Sequence changes in a nanobody against a Virgibacillus transglycosylase

The target was a transglycosylase from Virgibacillus, of which the sequence used may be a single domain.

Target sequence: MNEPIMCDKCSNTFVIQLQEKKHGKGITETYFTCPHCNEHYTSYATDADIRRKQREIKKMYETLPNITDRKQYSKTLEKIHNKKSNLDPKMIELKNKI

Starting nanobody, numbered sequentially along the chain: QVQLQESGGGLVQAGGSLRLSCAASGSIFFIIYMGWYRQAPGKEREQVAGITSSGTTNYADSVKGRFTISRDNDTVYLQMNSLKPEDTAVYYCAALAVGLGGPLDPHTYWGQGTQVTVSS

Here is the predicted structure of the unmutated complex.
Amino acid sequence: MNEPIMCDKCSNTFVIQLQEKKHGKGITETYFTCPHCNEHYTSYATDADIRRKQREIKKMYETLPNITDRKQYSKTLEKIHNKKSNLDPKMIELKNKI
Amino acid sequence: QVQLQESGGGLVQAGGSLRLSCAASGSIFFIIYMGWYRQAPGKEREQVAGITSSGTTNYADSVKGRFTISRDNDTVYLQMNSLKPEDTAVYYCAALAVGLGGPLDPHTYWGQGTQVTVSS
């Protein structure tokens, strides 16, 4: 976020600067902190399997401009949305474990 | 890419209510933070309310107790009660999000704004 946000704990304002922390077992957390009170805000976490699936979805998305058949375009888009929907609960579960 | 669209603005009398909506569309993996900002003529843009990916909310002192931010998936709402003429501004939605296009890096996205006018 390139505009200031307000910290919910200390009410001071700051610009979000995302940071990464490695938790072992291939787990990477992306988070930010309030520089005034050090409150920690976890944004998301990934592991190797989640990152592989994200790259697969991105690769499918990158094929869309090359698809000229309307039916095939819609089918590919539906597959992307389904794969993302299957990934979302895995990311939520991982975030809760860290 | 990611597009934000505000709706729900308009003209309302002092003491009235409005509900703003901001729908995020396009190629979104996830949203890290969403917020409402406002800018009145001749003033700097200020944050009104924000919500984190974990649902933690924050509010400017000037709107606490009157405004409520909430989120349902990729849509964020601002319920604005007990409106005052001083709330007159263009209201903008903003999101820090990861999109599917290009590198998987977070970016800040802005809506075009919706006018809120509170008459006395």

Every structure described here was modelled, and every verdict on binding is a prediction computed from such a model, not a measurement.

The first variant carried three mutations: isoleucine 32 to aspartate and tyrosine 33 to glutamine, both in the first complementarity-determining region (CDR1), and glycine 102 to serine in CDR3. It was predicted to bind far more weakly than the starting design, which therefore remained the working design. There, the binder's Ile32 packed against Leu18, Ser43 and Tyr44 of the target, Tyr33 lay against the target's Met1, Ile5 and Ile16, and Gly102 only came near Lys58. The model found no trustworthy placement for the variant, so its contacts cannot be compared. A likely reason is that a charged and a polar side chain replaced two that had covered largely nonpolar target residues.

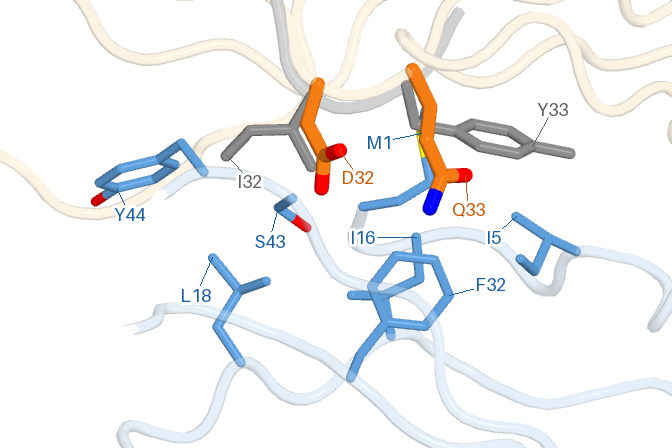
Isoleucine 32 to aspartate and tyrosine 33 to glutamine, with the variant laid onto the earlier design's pose, near target residues Met1, Ile5, Ile16, Leu18, Phe32, Ser43 and Tyr44; old side chains are gray, new ones orange and target residues blue. Here and below, any dashes link polar atoms that lie close in one sampled model; only those that persist from model to model count as bonds in the text.

The second variant combined phenylalanine 29 to tryptophan and tyrosine 33 to valine, both in CDR1, with glycine 102 to glutamine in CDR3. The calculation strongly disfavored it, and the working design was unchanged. Phe29 had packed on the target's Gln54 and Ile57, while its backbone hydrogen-bonded to Lys84; Tyr33 had covered Met1, Ile5 and Ile16. Again no reliable pose emerged. Valine may simply be too small to replace the tyrosine, but the three mutations were not tested apart.

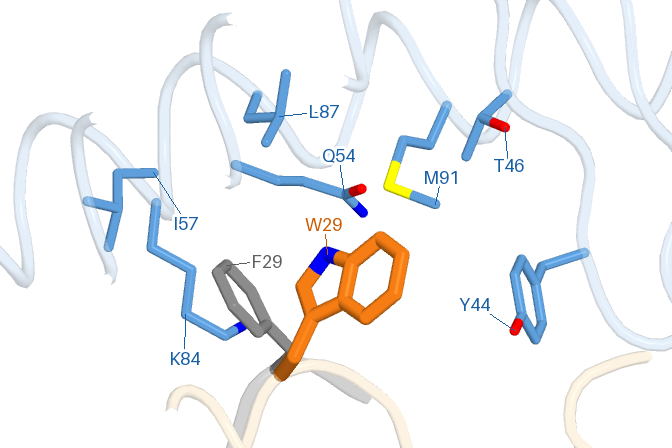
Phenylalanine 29 to tryptophan, with the variant laid onto the earlier design's pose, near target residues Tyr44, Thr46, Gln54, Ile57, Lys84, Leu87 and Met91.

The next variant paired phenylalanine 30 to isoleucine in CDR1 with leucine 96 to asparagine in CDR3. It outperformed the working design in silico and took its place. Ile30 kept the contact with the target's Tyr44 but gave up Met91, and Asn96 kept Ile16 but gave up Met1 and Leu18. The nanobody also shifted on the target. Ile28 now packed on Tyr61, Ile32 reached Ile16 and Ser53 met Ser43, whereas Ser27 lost its hydrogen bond to Tyr61 and Phe29 its packing on Gln54 and Ile57. The smaller side chains may have let the loops settle differently, but the contacts do not show which mutation mattered.

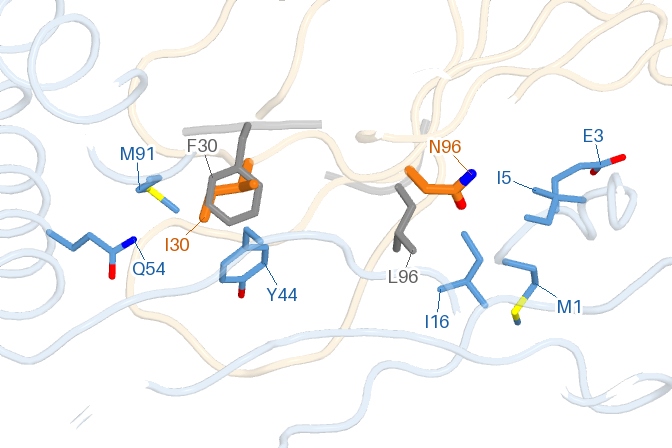
Leucine 96 to asparagine and phenylalanine 30 to isoleucine, near target residues Met1, Glu3, Ile5, Ile16, Tyr44, Gln54 and Met91.

Three mutations were then made to this new working design: threonine 52 to phenylalanine and asparagine 58 to aspartate in CDR2, and proline 106 to arginine in CDR3. The variant was far inferior by the score and was not carried forward. Phe52 exchanged the target's Tyr41 for Ile5 and Ile16. Asn58 had packed on Met6 and Asp8, but Asp58 made only marginal contact with Met6. Arg106 kept Leu18 and gained a side-chain hydrogen bond to the backbone of Ile16, at the cost of the backbone hydrogen bond that Pro106 had made to Asn2. Ile32 and Tyr33 both came away from Ile16. Repulsion between Asp58 and the target's Asp8, both negatively charged, may have contributed.

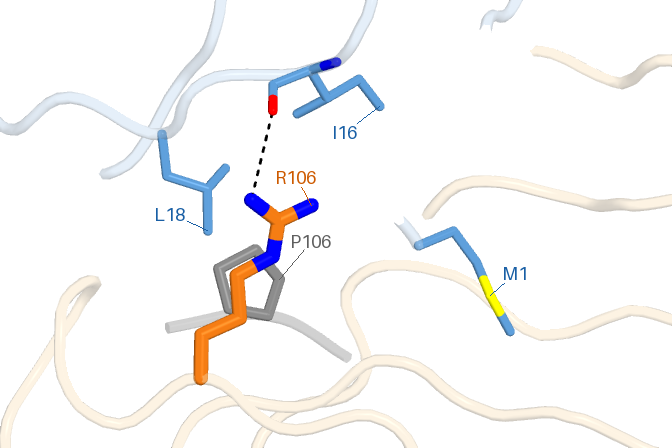
Proline 106 to arginine, near target residues Met1, Ile16 and Leu18.

Another variant joined isoleucine 32 to threonine and tyrosine 33 to glutamine in CDR1 with serine 53 to glutamate in CDR2. It was computed to be highly unfavorable, so the working design stood. In that design Ile32 packed on the target's Ile16, Leu18, Ser43 and Tyr44, Tyr33 on Ile5 and Ile16, and Ser53 on Ser43. No dependable pose was obtained for the variant. The outcome is consistent with the loss of nonpolar surface at positions 32 and 33, although the added charge at position 53 cannot be excluded.

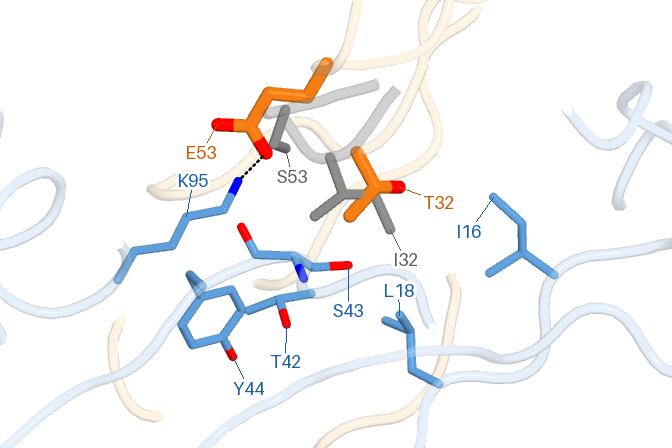
Isoleucine 32 to threonine and serine 53 to glutamate, near target residues Ile16, Leu18, Thr42, Ser43, Tyr44 and Lys95.

Isoleucine 32 to threonine was next combined with two CDR2 mutations, threonine 52 to isoleucine and serine 53 to alanine. This variant underperformed in silico by a wide margin, and the working design was retained. Thr32 held on to the target's Leu18 and Ser43 but lost Ile16 and Tyr44. Ile52 added Phe32 to its existing contact with Tyr41, and Ala53 stayed against Ser43. Elsewhere, Asn96 gained a hydrogen bond to Asn2, while Ser54 lost one to Lys95 and Val98 left Tyr44. The smaller, more polar threonine probably covered the nonpolar part of the site less well.

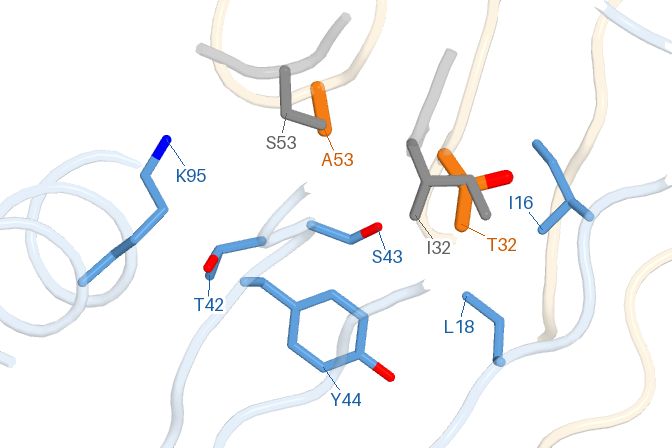
Isoleucine 32 to threonine and serine 53 to alanine, near target residues Ile16, Leu18, Thr42, Ser43, Tyr44 and Lys95.

Two CDR2 mutations followed, threonine 52 to serine and tyrosine 59 to arginine. The score was essentially unchanged, and the working design was kept. Ser52 had only slight contact with the target's Tyr41, on which Thr52 had packed. Position 59 was marginal before and after, with either side chain just reaching Met6. New hydrogen bonds appeared nearby: from the Ser53 backbone to Lys95, from the Ser54 side chain to the backbone of Thr42, and from Thr56 to Asp8. These may have offset the smaller side chain at position 52.

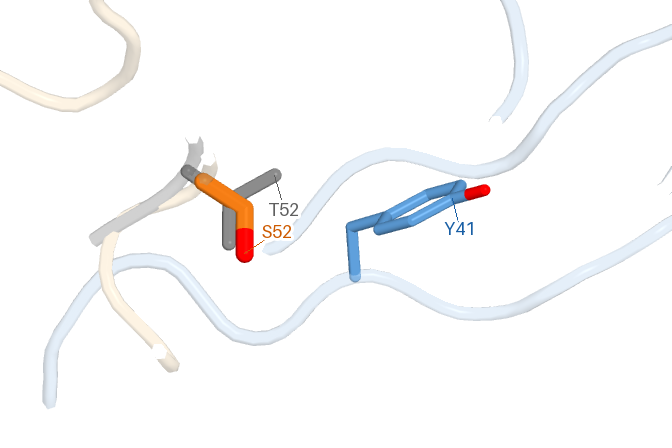
Threonine 52 to serine, near target residue Tyr41.

Two CDR3 residues were changed in the following variant, leucine 100 to alanine and threonine 108 to histidine. It was predicted to bind much more weakly, leaving the working design in place. Leu100 had packed on the target's Gln54 and Ile57; Ala100 came only slightly near Lys58. Thr108 had packed on Glu3, hydrogen-bonded through its side chain to the backbone of Glu3, and hydrogen-bonded through its own backbone to Asn2. His108 made only weak contact with Met1, Asn2 and Glu3. The salt bridge between the binder's Arg45 and Glu3 was also lost. Alanine is probably too short to do leucine's work, but the share of each mutation is unknown.

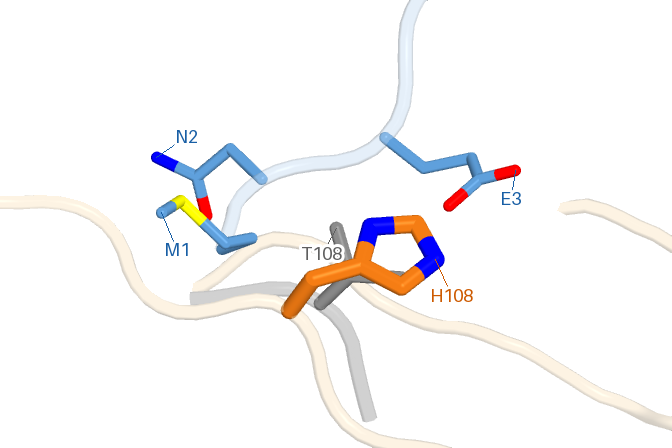
Threonine 108 to histidine, near target residues Met1, Asn2 and Glu3.

The next variant carried tyrosine 33 to arginine in CDR1, with asparagine 96 to arginine and histidine 107 to glutamate in CDR3. By the score it was far inferior, and it was set aside. Tyr33 had packed on the target's Ile5 and Ile16, and Asn96 on Ile16, while His107 merely approached Asn2. The model gave no confident arrangement for the replacements. Two bulky, positively charged side chains beside these isoleucines are a plausible cause.

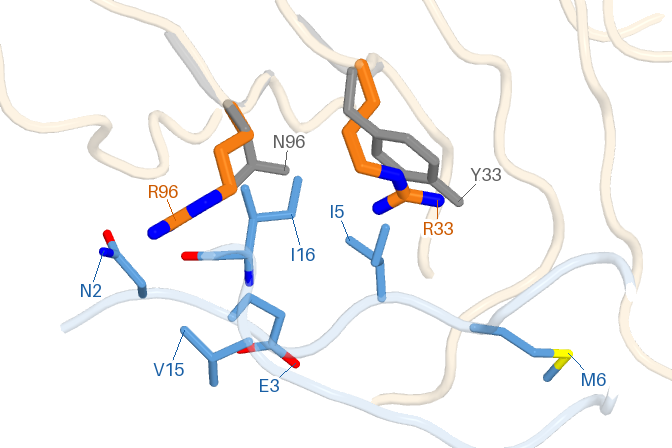
Tyrosine 33 to arginine and asparagine 96 to arginine, with the variant laid onto the earlier design's pose, near target residues Asn2, Glu3, Ile5, Met6, Val15 and Ile16.

Asparagine 96 to lysine was then tried with histidine 107 to tyrosine, both in CDR3. The pair was disfavored by the calculation, and the working design did not change. Yet Lys96 kept the target's Ile16, added Ile5, and hydrogen-bonded to Asn2 and to the backbone of Glu3, while Tyr107 packed on Met1. Asn58 and Thr108 also gained side-chain hydrogen bonds, to the backbones of Met6 and Met1 respectively. Against this, the backbone hydrogen bonds from Pro106 and Thr108 to Asn2 disappeared. On balance the contacts do not explain the poorer score.

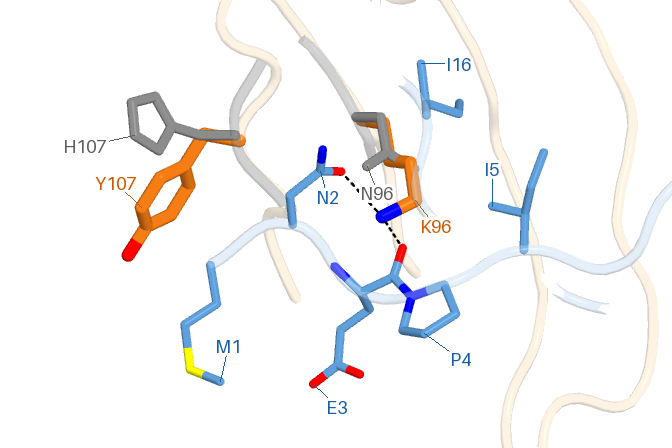
Asparagine 96 to lysine and histidine 107 to tyrosine, near target residues Met1, Asn2, Glu3, Pro4, Ile5 and Ile16.

Two neighboring CDR1 mutations came next, isoleucine 32 to valine and tyrosine 33 to aspartate. The variant was predicted to bind far more weakly than the working design, which was kept. The nanobody adopted a different pose, in which Val32 packed on the target's Tyr61 instead of Ile16, Leu18, Ser43 and Tyr44, and Asp33 had no lasting contact. The negative charge of Asp33 probably suited the nonpolar surroundings of Tyr33 poorly; the effect of valine alone cannot be judged.

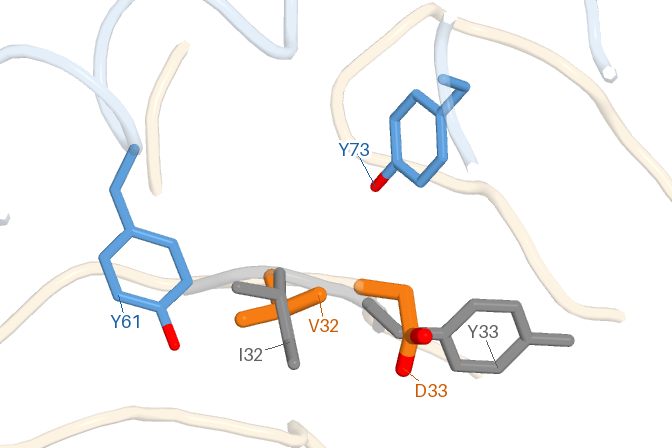
Isoleucine 32 to valine and tyrosine 33 to aspartate, with the old binder laid onto the new pose, near target residues Tyr61 and Tyr73.

A further variant combined serine 54 to glycine in CDR2 with threonine 108 to valine in CDR3. It was computed to be strongly unfavorable, and the working design remained. Gly54 could not make the hydrogen bond that Ser54 had formed with the target's Lys95. Val108 packed on Asn2 but lost every contact that Thr108 had made with Glu3. The salt bridge from Arg45 to Glu3 and the backbone hydrogen bond from Pro106 to Asn2 vanished too. Neither new side chain can hydrogen-bond, which may account for part of the loss.

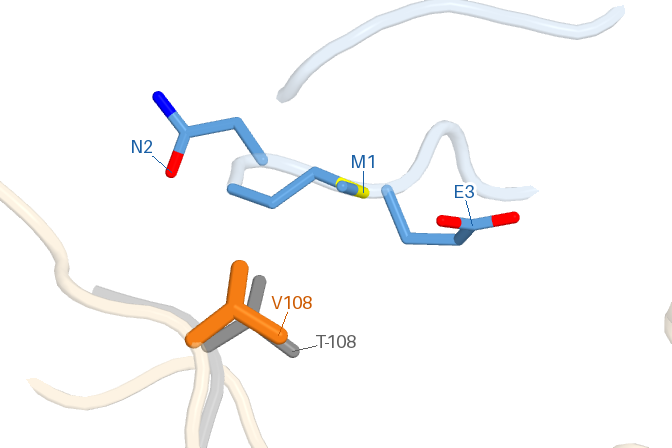
Threonine 108 to valine, near target residues Met1, Asn2 and Glu3.

Three mutations were combined next: isoleucine 28 to methionine and tyrosine 33 to methionine in CDR1, and threonine 108 to lysine in CDR3. The variant was neither superior nor inferior by the score, so the working design was kept. Met28 retained the target's Tyr61 and added Ile57 and Lys58. Met33 packed on Met1, Glu3 and Ile5, giving up Ile16. Lys108 lost the hydrogen bonds of Thr108 but formed a salt bridge with Glu3. Ile32, however, left Ile16 and Ser43. Methionine is large and nonpolar, which may be why it was tolerated at position 33.

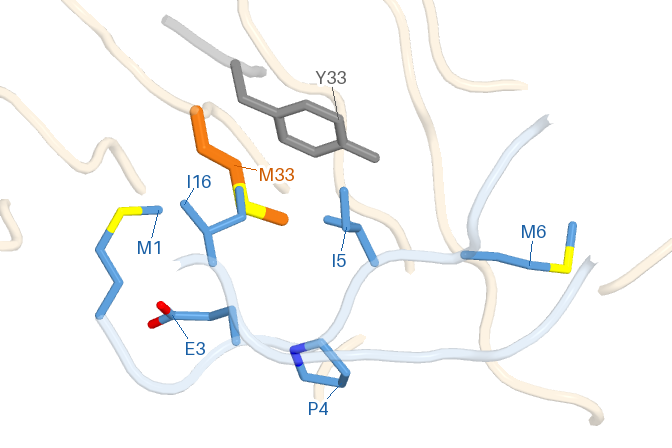
Tyrosine 33 to methionine, near target residues Met1, Glu3, Pro4, Ile5, Met6 and Ile16.

Two tyrosines were introduced in the next variant, isoleucine 30 to tyrosine in CDR1 and serine 53 to tyrosine in CDR2. It underperformed the working design in silico and was not adopted. Tyr30 kept the target's Tyr44, added Lys84 and Met91, and hydrogen-bonded to Gln54. Tyr53 kept Ser43, added Tyr44 and Ile92, and hydrogen-bonded to Asp88. Meanwhile Ser54 lost its hydrogen bond to Lys95, Val98 lost Tyr44 and Leu100 lost Ile57. The larger side chains may have disturbed these neighbors, though the contacts alone do not settle the matter.

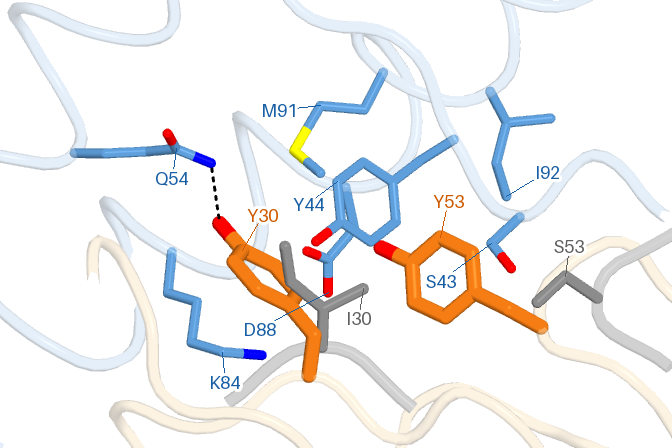
Isoleucine 30 to tyrosine and serine 53 to tyrosine, near target residues Ser43, Tyr44, Gln54, Lys84, Asp88, Met91 and Ile92.

Isoleucine 32 to threonine was then paired with threonine 108 to lysine. The calculation disfavored this variant heavily, and the working design stayed as it was. The pose shifted, and neither Thr32 nor Lys108 kept a steady contact with the target. Thr52, Ser53 and Ser54 also lost their contacts with Tyr41, Ser43 and Lys95. Because lysine 108 had earlier been part of a variant that scored level, threonine 32 is the likelier cause, though the accompanying mutations differed.

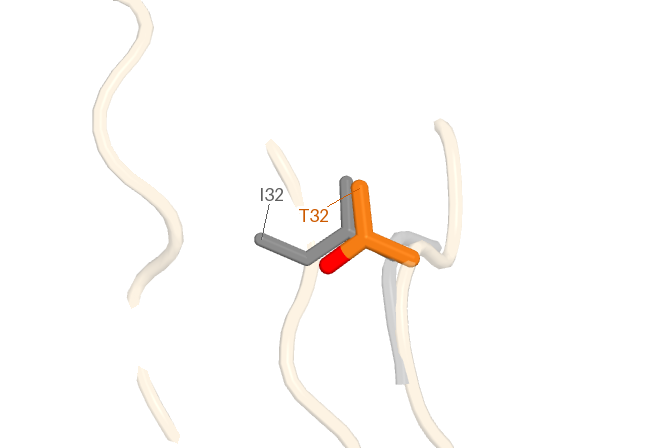
Isoleucine 32 to threonine, with the old binder laid onto the new pose and no target residue close enough to be drawn.

Two conservative mutations followed, isoleucine 30 to leucine in CDR1 and threonine 108 to serine in CDR3. The variant was inferior by the score, and the working design was retained. Leu30 packed on the target's Met91 as well as Tyr44. Ser108 kept both hydrogen bonds, to Asn2 and to the backbone of Glu3, but no longer packed on Glu3. Ile32 gained Phe32, and new hydrogen bonds ran from the Asn58 side chain to the backbone of Met6 and from the His107 backbone to Asn2. Serine's smaller size explains the lost packing, but the contacts as a whole do not explain the result.

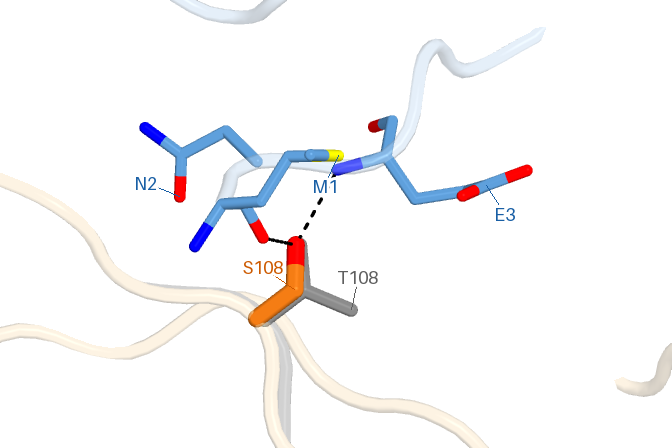
Threonine 108 to serine, near target residues Met1, Asn2 and Glu3.

The last variant carried methionine 34 to asparagine in CDR1, threonine 52 to phenylalanine in CDR2 and leucine 104 to isoleucine in CDR3. It was predicted to bind more tightly than the working design and replaced it. Position 34 had no steady contact with the target before or after. Phe52 kept Tyr41 and added Ile5, Asp8 and Phe32, and Ile104 kept Leu18, Glu20 and Thr30 while adding Gln19. The Asn58 side chain gained hydrogen bonds to the backbones of Met6 and Cys7, whereas Ser54 lost its bond to Lys95. The broad aromatic surface of Phe52 is a plausible contributor, but the three mutations were not separated.

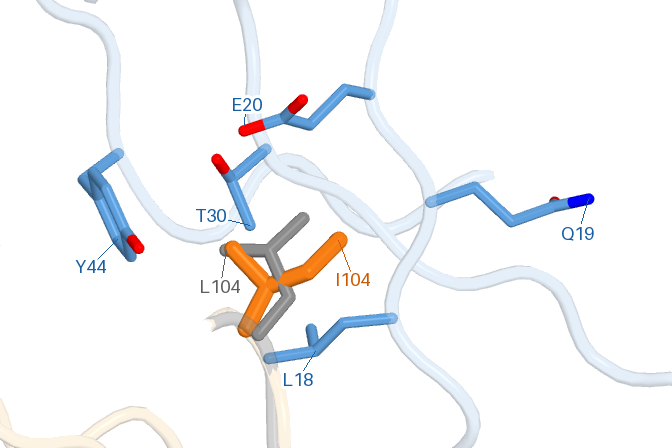
Leucine 104 to isoleucine, near target residues Leu18, Gln19, Glu20, Thr30 and Tyr44.

This last variant was the best design overall. It differs from the starting nanobody by five mutations, at positions 30, 34, 52, 96 and 104, and is predicted to bind far more tightly.

Final design: QVQLQESGGGLVQAGGSLRLSCAASGSIFIIIYNGWYRQAPGKEREQVAGIFSSGTTNYADSVKGRFTISRDNDTVYLQMNSLKPEDTAVYYCAANAVGLGGPIDPHTYWGQGTQVTVSS

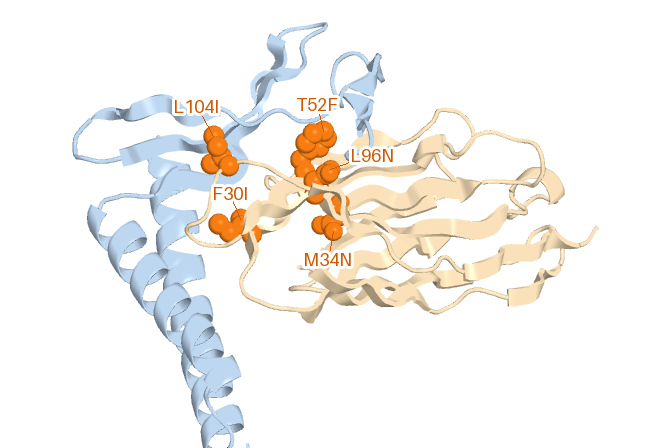
The whole final complex, with the target in pale blue, the binder in pale orange, and the side chains that differ from the start as orange spheres.

Taken together, the predictions favor a binder that presents nonpolar side chains to the target's Ile5, Ile16, Leu18 and Tyr44. Isoleucine at position 32 is the clearest case: every variant that replaced it, with aspartate, threonine or valine, scored far worse, though always alongside other mutations. Position 33 seems to need a large, weakly polar or nonpolar side chain; tyrosine served and methionine was tolerated, while variants with glutamine, valine, arginine or aspartate fared badly. Isoleucine at position 30 and asparagine at position 96 belong to the best design, and none of the later replacements there came with a gain.

In CDR2, phenylalanine at position 52 can cover Ile5, Phe32 and Tyr41, but it appeared in one poor variant as well as the best one, so its value seems to depend on its neighbors. Asparagine at position 58 suits the backbone of Met6 and Cys7, and an acidic residue is best avoided there, next to Asp8. In CDR3, the predictions favor leucine at position 100 and isoleucine at position 104, both in packing roles. Threonine at position 108 serves Asn2 and Glu3 well; lysine may substitute in some contexts, while the variants with histidine, valine or serine all scored lower. Arg45, which was never mutated, pairs with Glu3 and is worth keeping. What to avoid above all is charge or lost bulk at positions 32 and 33. Since no mutation was tested alone, each of these preferences remains provisional.